Interviewer: The target is dephospho-CoA kinase, with this sequence: MILGVTGSFGTGKTTVCQMFKELGAEVIDADEISHNILEKDEIQNRVKKLFNLSFQQSPREFRSQIAKIVFKSKENIQKLEKILHPLIIKEIKEEISKAKGKIAVLDGPLLIERGLDKIVDEIVVVTASLENQISRAQKRGFSQREVLERTEYQLPLSEKLKQGDFIVDNNGKIEKTKEQVRKIYELCKAKS
The starting binder, a small protein of three helices, reads: MSSEERRRELMRNLKDFFRDVGINLDDDEIAEVFDELFPDFDDDDDFHAHLVRRYRALLGLDQ
The complexes we discuss are computer models, and the binding outcomes are predictions drawn from them, not measurements. In the first trial, is this binder improved by Phe18 to Val on helix 1 together with Val52 to Leu on helix 3?

Designer: It appears not; predicted binding stays about the same, and the starting design is kept. Phe18 lies against the target's Ala67, Val70 and Phe71, while Val18 reaches only Ala67. Leu52 keeps the contact with the target's Glu152 and adds Tyr153. A smaller side chain at one position and a larger one at the other may roughly cancel, but the pair can't show that.

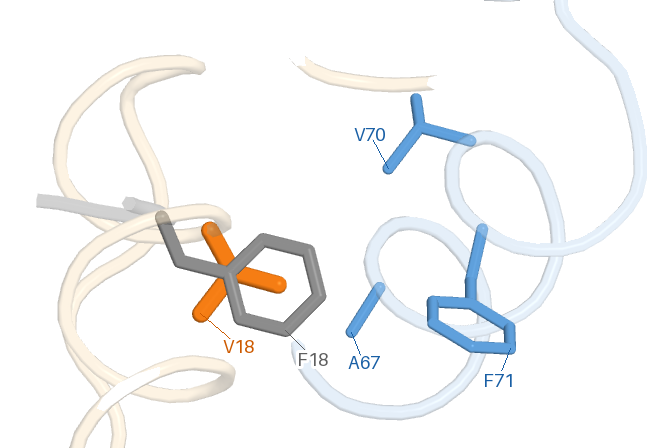
Phe18 to Val beside the target's Ala67, Val70 and Phe71, with the old side chain in gray, the new one in orange and the target's residues in blue. Here and below, any dashes link polar atoms that lie close in one sampled model; the discussion ignores those that don't recur across predictions.

Interviewer: Does combining Ala57 to Asp, on helix 3, with Leu61 to Ser, in the tail after it, reduce binding to the target?

Designer: Yes, the prediction is that it reduces it, so both replacements are dropped. Leu61 touches the target's Glu113, Gln154 and Leu155, and Ser61 has no lasting contact with the target. Position 57 only grazes the target's Lys74 before and after. The likelier loss is the greasy contact at 61, since serine is small and polar, though the two changes were made together.

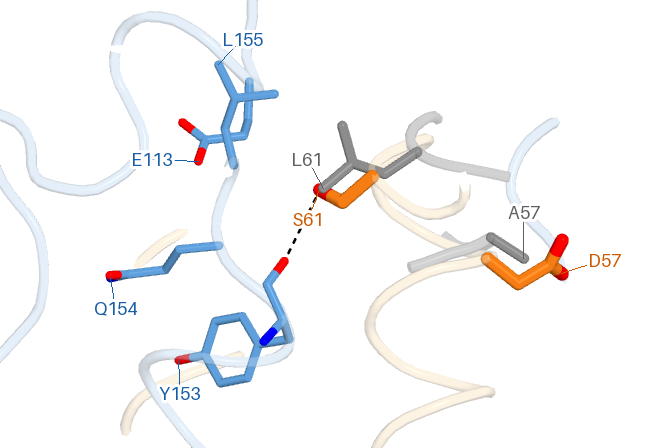
Leu61 to Ser and Ala57 to Asp, with the target's Glu113, Tyr153, Gln154 and Leu155.

Interviewer: I would appreciate it if you could let me know whether the next pair, Val21 to Asp on helix 1 and Arg54 to Phe on helix 3, tends to improve or spoil binding to the target.

Designer: It tends to spoil it, and by a large margin in the predictions. The best design so far is still the starting one. There, the Arg54 side chain hydrogen-bonds to the backbone of the target's Phe71 and rests against that residue, while Val21 sits loosely near Leu80, Leu84 and Arg114. The variant has no trustworthy modelled pose, so its new contacts can't be read. Phenylalanine can't replace arginine's hydrogen bond, and aspartate puts a charge near two leucines; either could contribute.

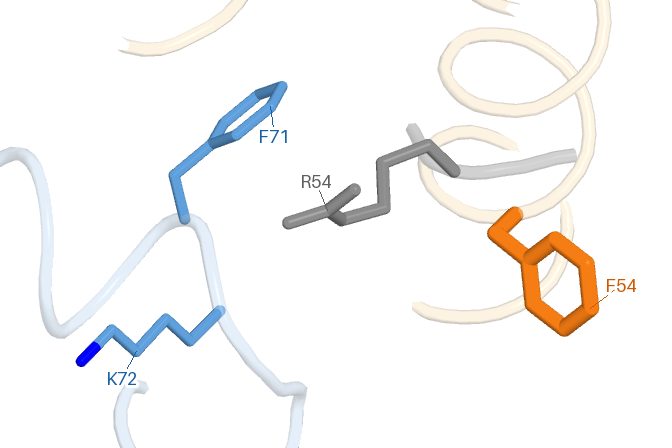
Arg54 to Phe, with the variant laid onto the earlier design's pose, near the target's Phe71 and Lys72.

Interviewer: Leu58 to Asp on helix 3, with Leu61 to Ile in the tail: harmful or helpful?

Designer: Harmful, apparently; predicted binding is worse and neither replacement is kept. Leu58 touches the target's Phe71, Ser73 and Ile77, but Asp58 keeps only Ile77. Ile61 holds on to Glu113 and Leu155 and loses Gln154. A charged side chain is a poor match for the nonpolar Ile77, which probably matters here, though the change at 61 came with it.

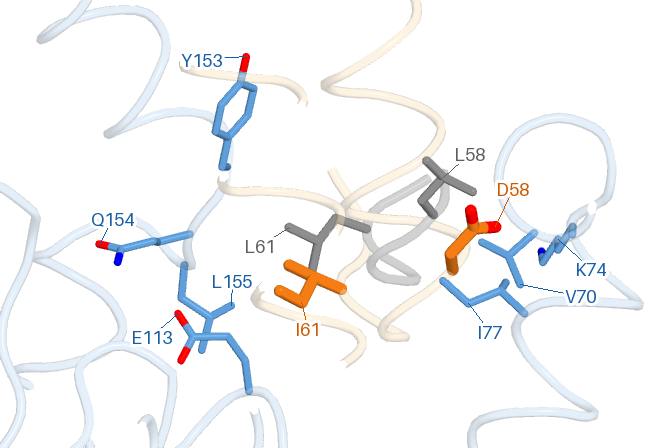
Leu58 to Asp and Leu61 to Ile, with the target's Val70, Lys74, Ile77, Glu113, Tyr153, Gln154 and Leu155.

Interviewer: Is the pairing of Glu32 to Asp on helix 2 and Leu59 to Ile on helix 3 expected to be affinity-enhancing or affinity-reducing?

Designer: Expected to be neither; the two designs come out about level, and the starting design stays. Asp32 keeps the salt bridge to the target's Arg60, as its charge is the same. Leu59 touches Leu110 and Tyr153, whereas Ile59 leans on Glu113 instead. Both replacements are conservative, which fits the small effect.

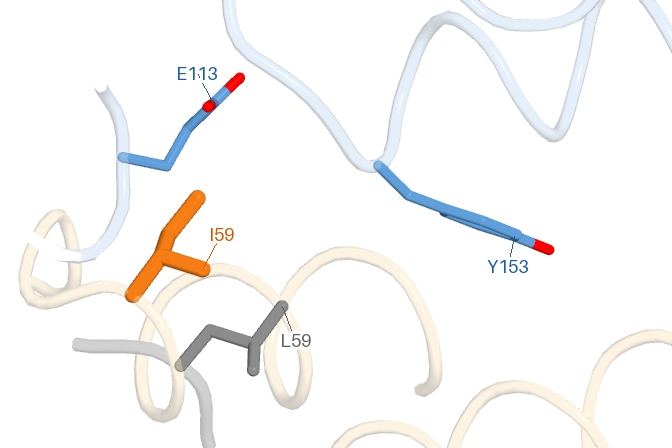
Leu59 to Ile, with the old binder laid onto the new pose, near the target's Glu113 and Tyr153.

Interviewer: Is this binder improved by Arg12 to Lys on helix 1 and Ala57 to Leu on helix 3?

Designer: It appears not; binding is predicted to worsen, and the best design so far is unchanged. Arg12 bridges to the target's Glu146, touches Phe142 and hydrogen-bonds to the backbone of Gly141. Lys12 keeps the first two but loses the bond to Gly141. Leu57, like Ala57, only brushes Lys74. Lysine has fewer hydrogen-bonding groups than arginine, which may be part of the cost.

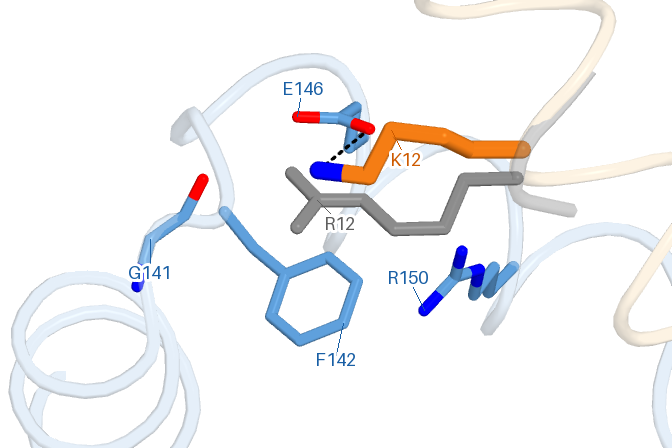
Arg12 to Lys, with the target's Gly141, Phe142, Glu146 and Arg150.

Interviewer: Does bringing in Asn13 to Arg on helix 1 and Leu58 to Phe on helix 3 reduce binding to the target?

Designer: No, it is predicted to increase it, so Arg13 and Phe58 are both carried forward. Asn13 touches the target's Arg150 and Tyr153. Arg13 instead forms a salt bridge with Glu149 and contacts Glu146, although it also sits near the like-charged Arg145. In this model the binder's Arg6 gives up its own bridge to Glu149. Phe58 keeps Ile77 and exchanges Phe71 and Ser73 for Glu81 and Arg114. A positive charge among acids and a large nonpolar side chain by Ile77 both make sense, but their shares can't be separated.

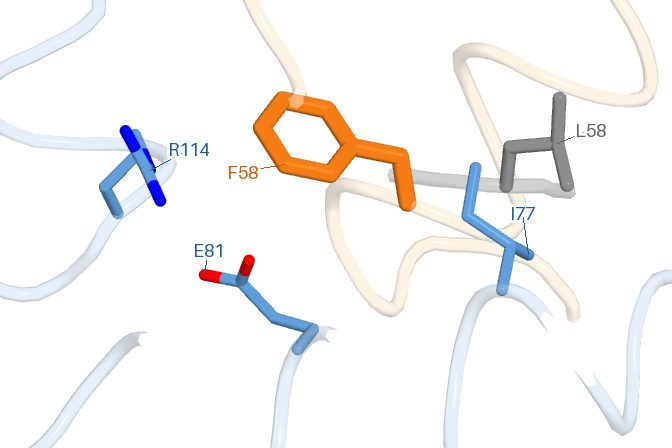
Leu58 to Phe, with the old binder laid onto the new pose, near the target's Ile77, Glu81 and Arg114.

Interviewer: Starting now from the design with Arg13 and Phe58, I would appreciate it if you could let me know whether Phe17 to Ala on helix 1 plus Glu29 to Ser on helix 2 tends to improve or spoil binding to the target.

Designer: It tends to spoil it, according to the prediction, and the pair is rejected. Phe17 touches the target's Phe71 and Ile77; Ala17 has no steady contact. Glu29 bridges to Arg63 and lies against Arg60, while Ser29 has just a hydrogen bond to Arg60. One replacement removes an aromatic ring and the other a negative charge facing arginines, so both may contribute.

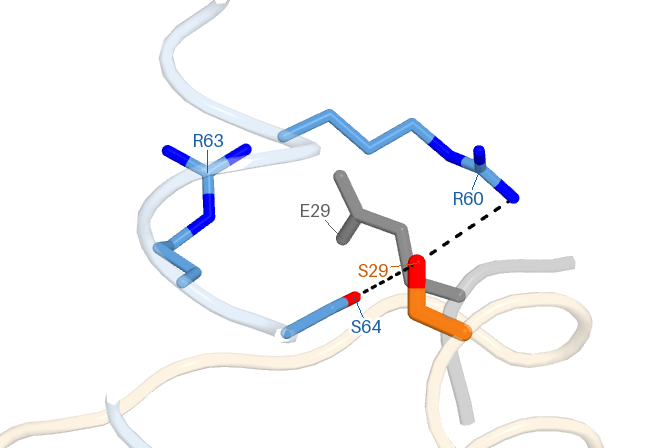
Glu29 to Ser, with the target's Arg60, Arg63 and Ser64.

Interviewer: Val21 to Tyr at the end of helix 1, with Asp28 to Gln at the start of helix 2: harmful or helpful?

Designer: Harmful, apparently, and the predicted drop is large. The best design so far keeps Val21 and Asp28. Val21 is only loosely near the target's Ile77, Leu80 and Leu84, and Tyr21 makes a firmer contact with Ile77. Gln28 also touches Arg60 more than Asp28 does. The contacts therefore don't explain the result.

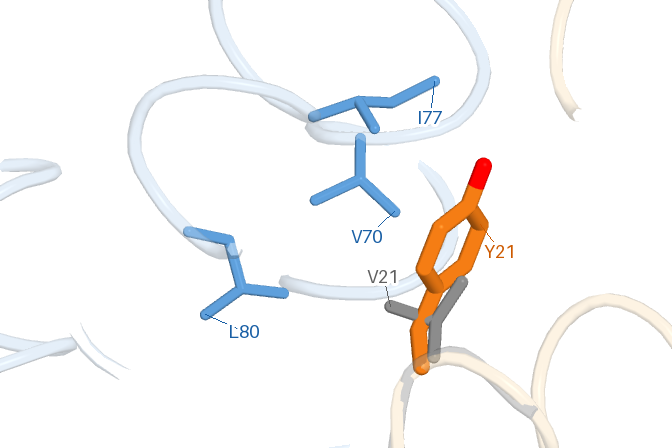
Val21 to Tyr, with the target's Val70, Ile77 and Leu80.

Interviewer: Is making Glu36 to Asp on helix 2 and His50 to Gln on helix 3 expected to be affinity-enhancing or affinity-reducing?

Designer: Expected to be neither; the prediction barely distinguishes the two designs, and the replacements are not adopted. Glu36 bridges to the target's Lys68 and Lys72, and the shorter Asp36 keeps only Lys68. His50 rests on Phe71, while Gln50 has only a passing contact there. These losses look tolerable, at least in this combination.

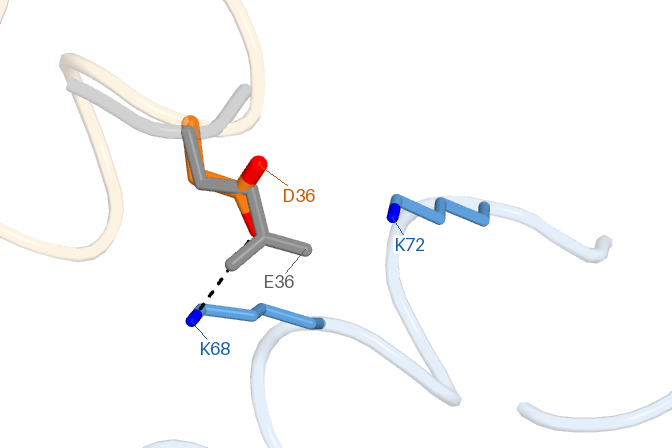
Glu36 to Asp, with the target's Lys68 and Lys72.

Interviewer: Is this binder improved by Glu9 to Asp on helix 1 and Asp26 to Asn in the loop between helices 1 and 2?

Designer: It appears not; nothing much changes in the prediction, and the best design so far stands. Glu9 sits near the target's Glu146, a like charge, and Asp9 has no steady contact. Asp26 has a salt bridge to Arg60, which the uncharged Asn26 loses, leaving a faint touch on Arg63. Easing one repulsion might offset losing one attraction, but that is a guess.

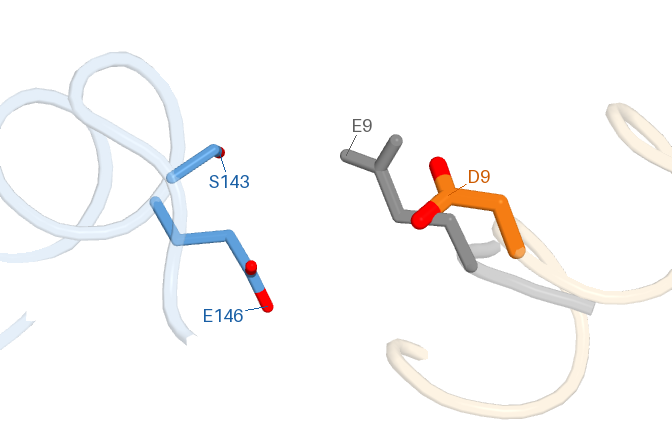
Glu9 to Asp, with the target's Ser143 and Glu146.

Interviewer: Does the combination of Phe18 to Lys on helix 1 and Glu32 to Asn on helix 2 reduce binding to the target?

Designer: Yes, it is predicted to reduce it severely, and neither replacement survives. In the best design so far, Phe18 lies on the target's Ala67 and Phe71, and Glu32 bridges to Lys68 and hydrogen-bonds to Ser64. The variant's modelled pose is too uncertain to describe. Lysine brings a charge to a nonpolar patch, and asparagine removes one that faces a lysine; both are plausible causes.

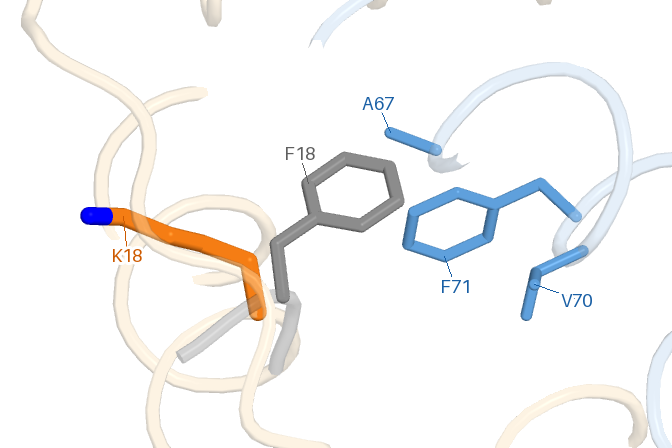
Phe18 to Lys, with the target's Ala67, Val70 and Phe71.

Interviewer: I would appreciate it if you could let me know whether Glu36 to Asp, this time with Tyr55 to Gln on helix 3, tends to improve or spoil binding to the target.

Designer: It tends to spoil it, the prediction says, so Glu36 and Tyr55 remain. Asp36 again keeps the target's Lys68 and loses Lys72. Gln55 still touches Tyr153, as Tyr55 does, but without an aromatic ring. Glu36 to Asp made little difference alongside His50 to Gln, so suspicion shifts towards position 55, without settling it.

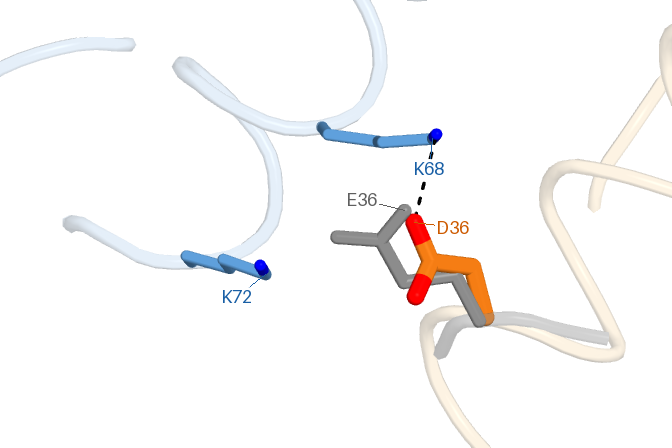
Glu36 to Asp, with the target's Lys68 and Lys72.

Interviewer: Glu9 to Phe on helix 1 and Leu37 to Ile on helix 2: harmful or helpful?

Designer: Harmful, apparently; binding is predicted to be worse, and the best design so far is retained. Phe9 lies against the target's Glu146, where Glu9 was merely a nearby like charge. Ile37 keeps Phe71 but loses Lys72, and the binder's Glu36 loses its bridge to Lys72 as well. A nonpolar ring gains little from a charged neighbour, which may be why the extra contact doesn't help.

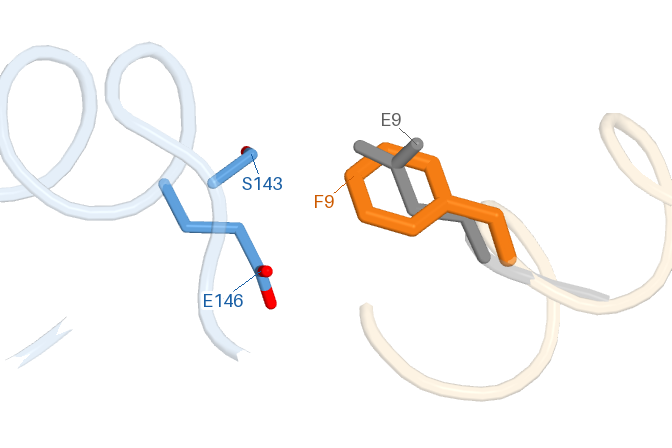
Glu9 to Phe, with the target's Ser143 and Glu146.

Interviewer: Is Asn24 to Asp, in the loop after helix 1, with Leu51 to Arg on helix 3, expected to be affinity-enhancing or affinity-reducing?

Designer: Expected to be reducing, and strongly so; both are discarded. Asn24 hydrogen-bonds through its side chain to the target's Glu39 and to the backbone of His35, and its own backbone bonds to Arg63. Asp24 loses all three and sits near Glu39. Arg51 does gain a salt bridge to Glu149, yet the pair still fares badly. Repulsion between Asp24 and Glu39 is a likely contributor.

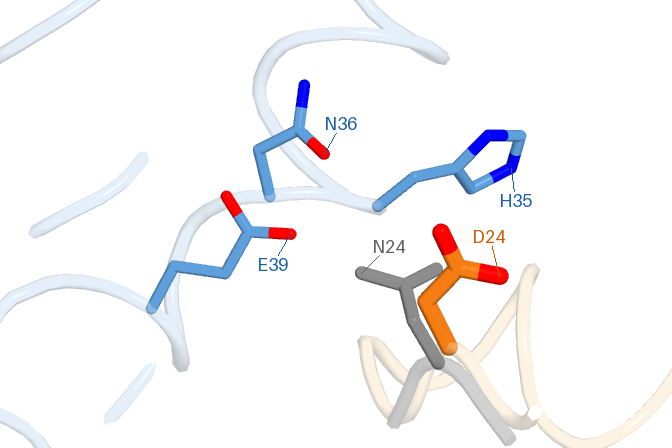
Asn24 to Asp, with the target's His35, Asn36 and Glu39.

Interviewer: Is this binder improved by Phe18 to Tyr on helix 1 and Leu37 to Met on helix 2?

Designer: It appears not; the model predicts weaker binding, and the best design so far doesn't change. Tyr18 touches the target's Ala67, Val70 and Phe71 and adds a hydrogen bond to the backbone of Ala67. Met37 keeps Phe71 and trades Lys72 for Lys68, while the binder's Glu36 loses its bridge to Lys72. With position 18 so well connected, the contacts give no clear reason for the decline.

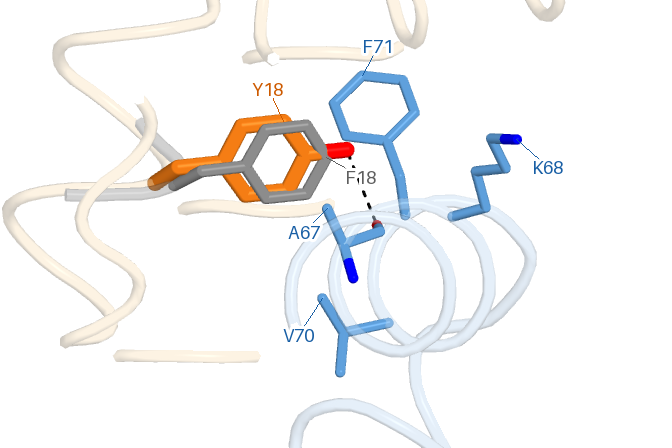
Phe18 to Tyr, with the target's Ala67, Lys68, Val70 and Phe71.

Interviewer: Does introducing Val33 to Leu on helix 2 and Asp44 to Phe at the start of helix 3 reduce binding to the target?

Designer: No, it is predicted to increase it, so Leu33 and Phe44 join Arg13 and Phe58. The contacts at these positions actually shrink. Val33 touches the target's Ser64, Ala67 and Lys68, and Leu33 only Lys68. Asp44 bridges to Arg145, and Phe44 has no steady contact. Elsewhere, the binder's Arg6 regains its bridge to Glu149. That doesn't amount to an explanation, and neither replacement can claim the gain.

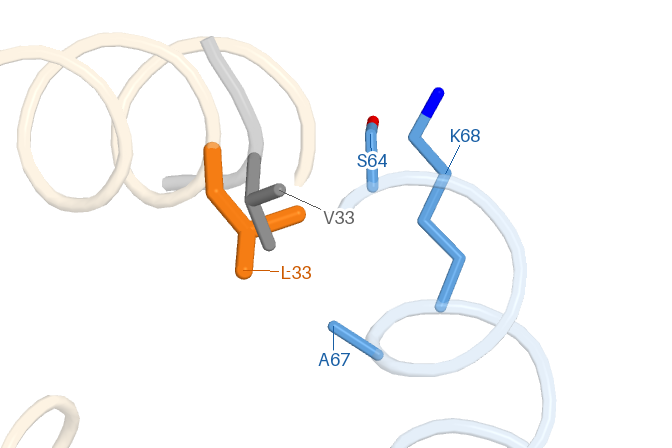
Val33 to Leu, with the target's Ser64, Ala67 and Lys68.

Interviewer: With those four replacements in place, I would appreciate it if you could let me know whether Asp20 to Gly on helix 1 and Tyr55 to Gln on helix 3 tends to improve or spoil binding to the target.

Designer: Seems to do neither, by the prediction, and the pair isn't taken up. Asp20 had only slight contact with the target's Leu110 and Arg114, and Gly20 is equally loose near His35 and Arg114. Gln55 keeps Tyr153 and loses Leu110. Tyr55 to Gln therefore appears once in a worse pair and once in a neutral one, so its own effect stays open.

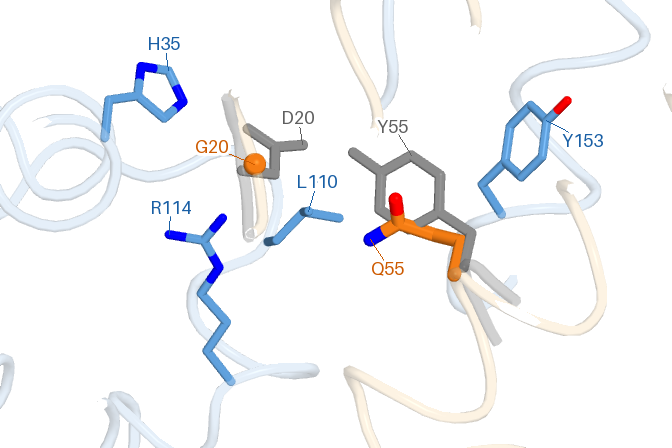
Asp20 to Gly and Tyr55 to Gln, with the target's His35, Leu110, Arg114 and Tyr153.

Interviewer: Which design is the overall best, then?

Designer: The one carrying Asn13 to Arg, Leu58 to Phe, Val33 to Leu and Asp44 to Phe, predicted to bind better than the starting design. Its sequence is: MSSEERRRELMRRLKDFFRDVGINLDDDEIAELFDELFPDFDDFDDFHAHLVRRYRAFLGLDQ

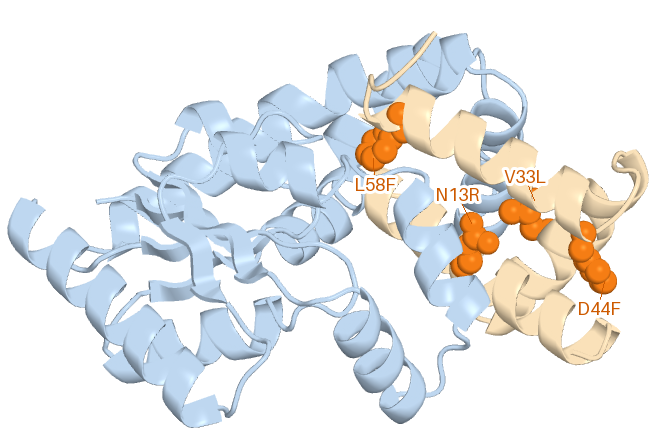
The whole final complex, with the target in pale blue, the binder in pale orange and the side chains that differ from the start as orange spheres.

Interviewer: What does this target want from a binder?

Designer: The predictions favor a nonpolar core with charges matched around it. The core faces the target's Ala67, Val70, Phe71 and Ile77. Binder positions 17, 18, 37 and 58 serve it, and large nonpolar side chains suit them best. At 58, Phe came with a gain and Asp with a loss. At 18, Val was tolerated in its pair, while Tyr and Lys came in losing ones. At 37, both Ile and Met were in losing pairs, so Leu is the safer choice.

Around that core, helix 2 wants acids at 29, 32 and 36, opposite the target's Arg60, Arg63 and Lys68. Asp looks acceptable at 32, but at 36 its results are mixed. Helix 1 wants arginine at 12 and probably 13, facing Glu146 and Glu149. Arg54 is worth keeping for its bond to the backbone of Phe71, and Asn24 for its bonds near His35 and Glu39.

Avoid acids beside Glu39 or in the nonpolar core, and leave Val21 alone, since both Asp and Tyr there came with large predicted losses. In the tail, Leu61 is best left as it is. Every trial changed two residues, so these are leanings, not proofs. More contacts didn't always mean a better prediction, and the gain with Leu33 and Phe44 remains unexplained.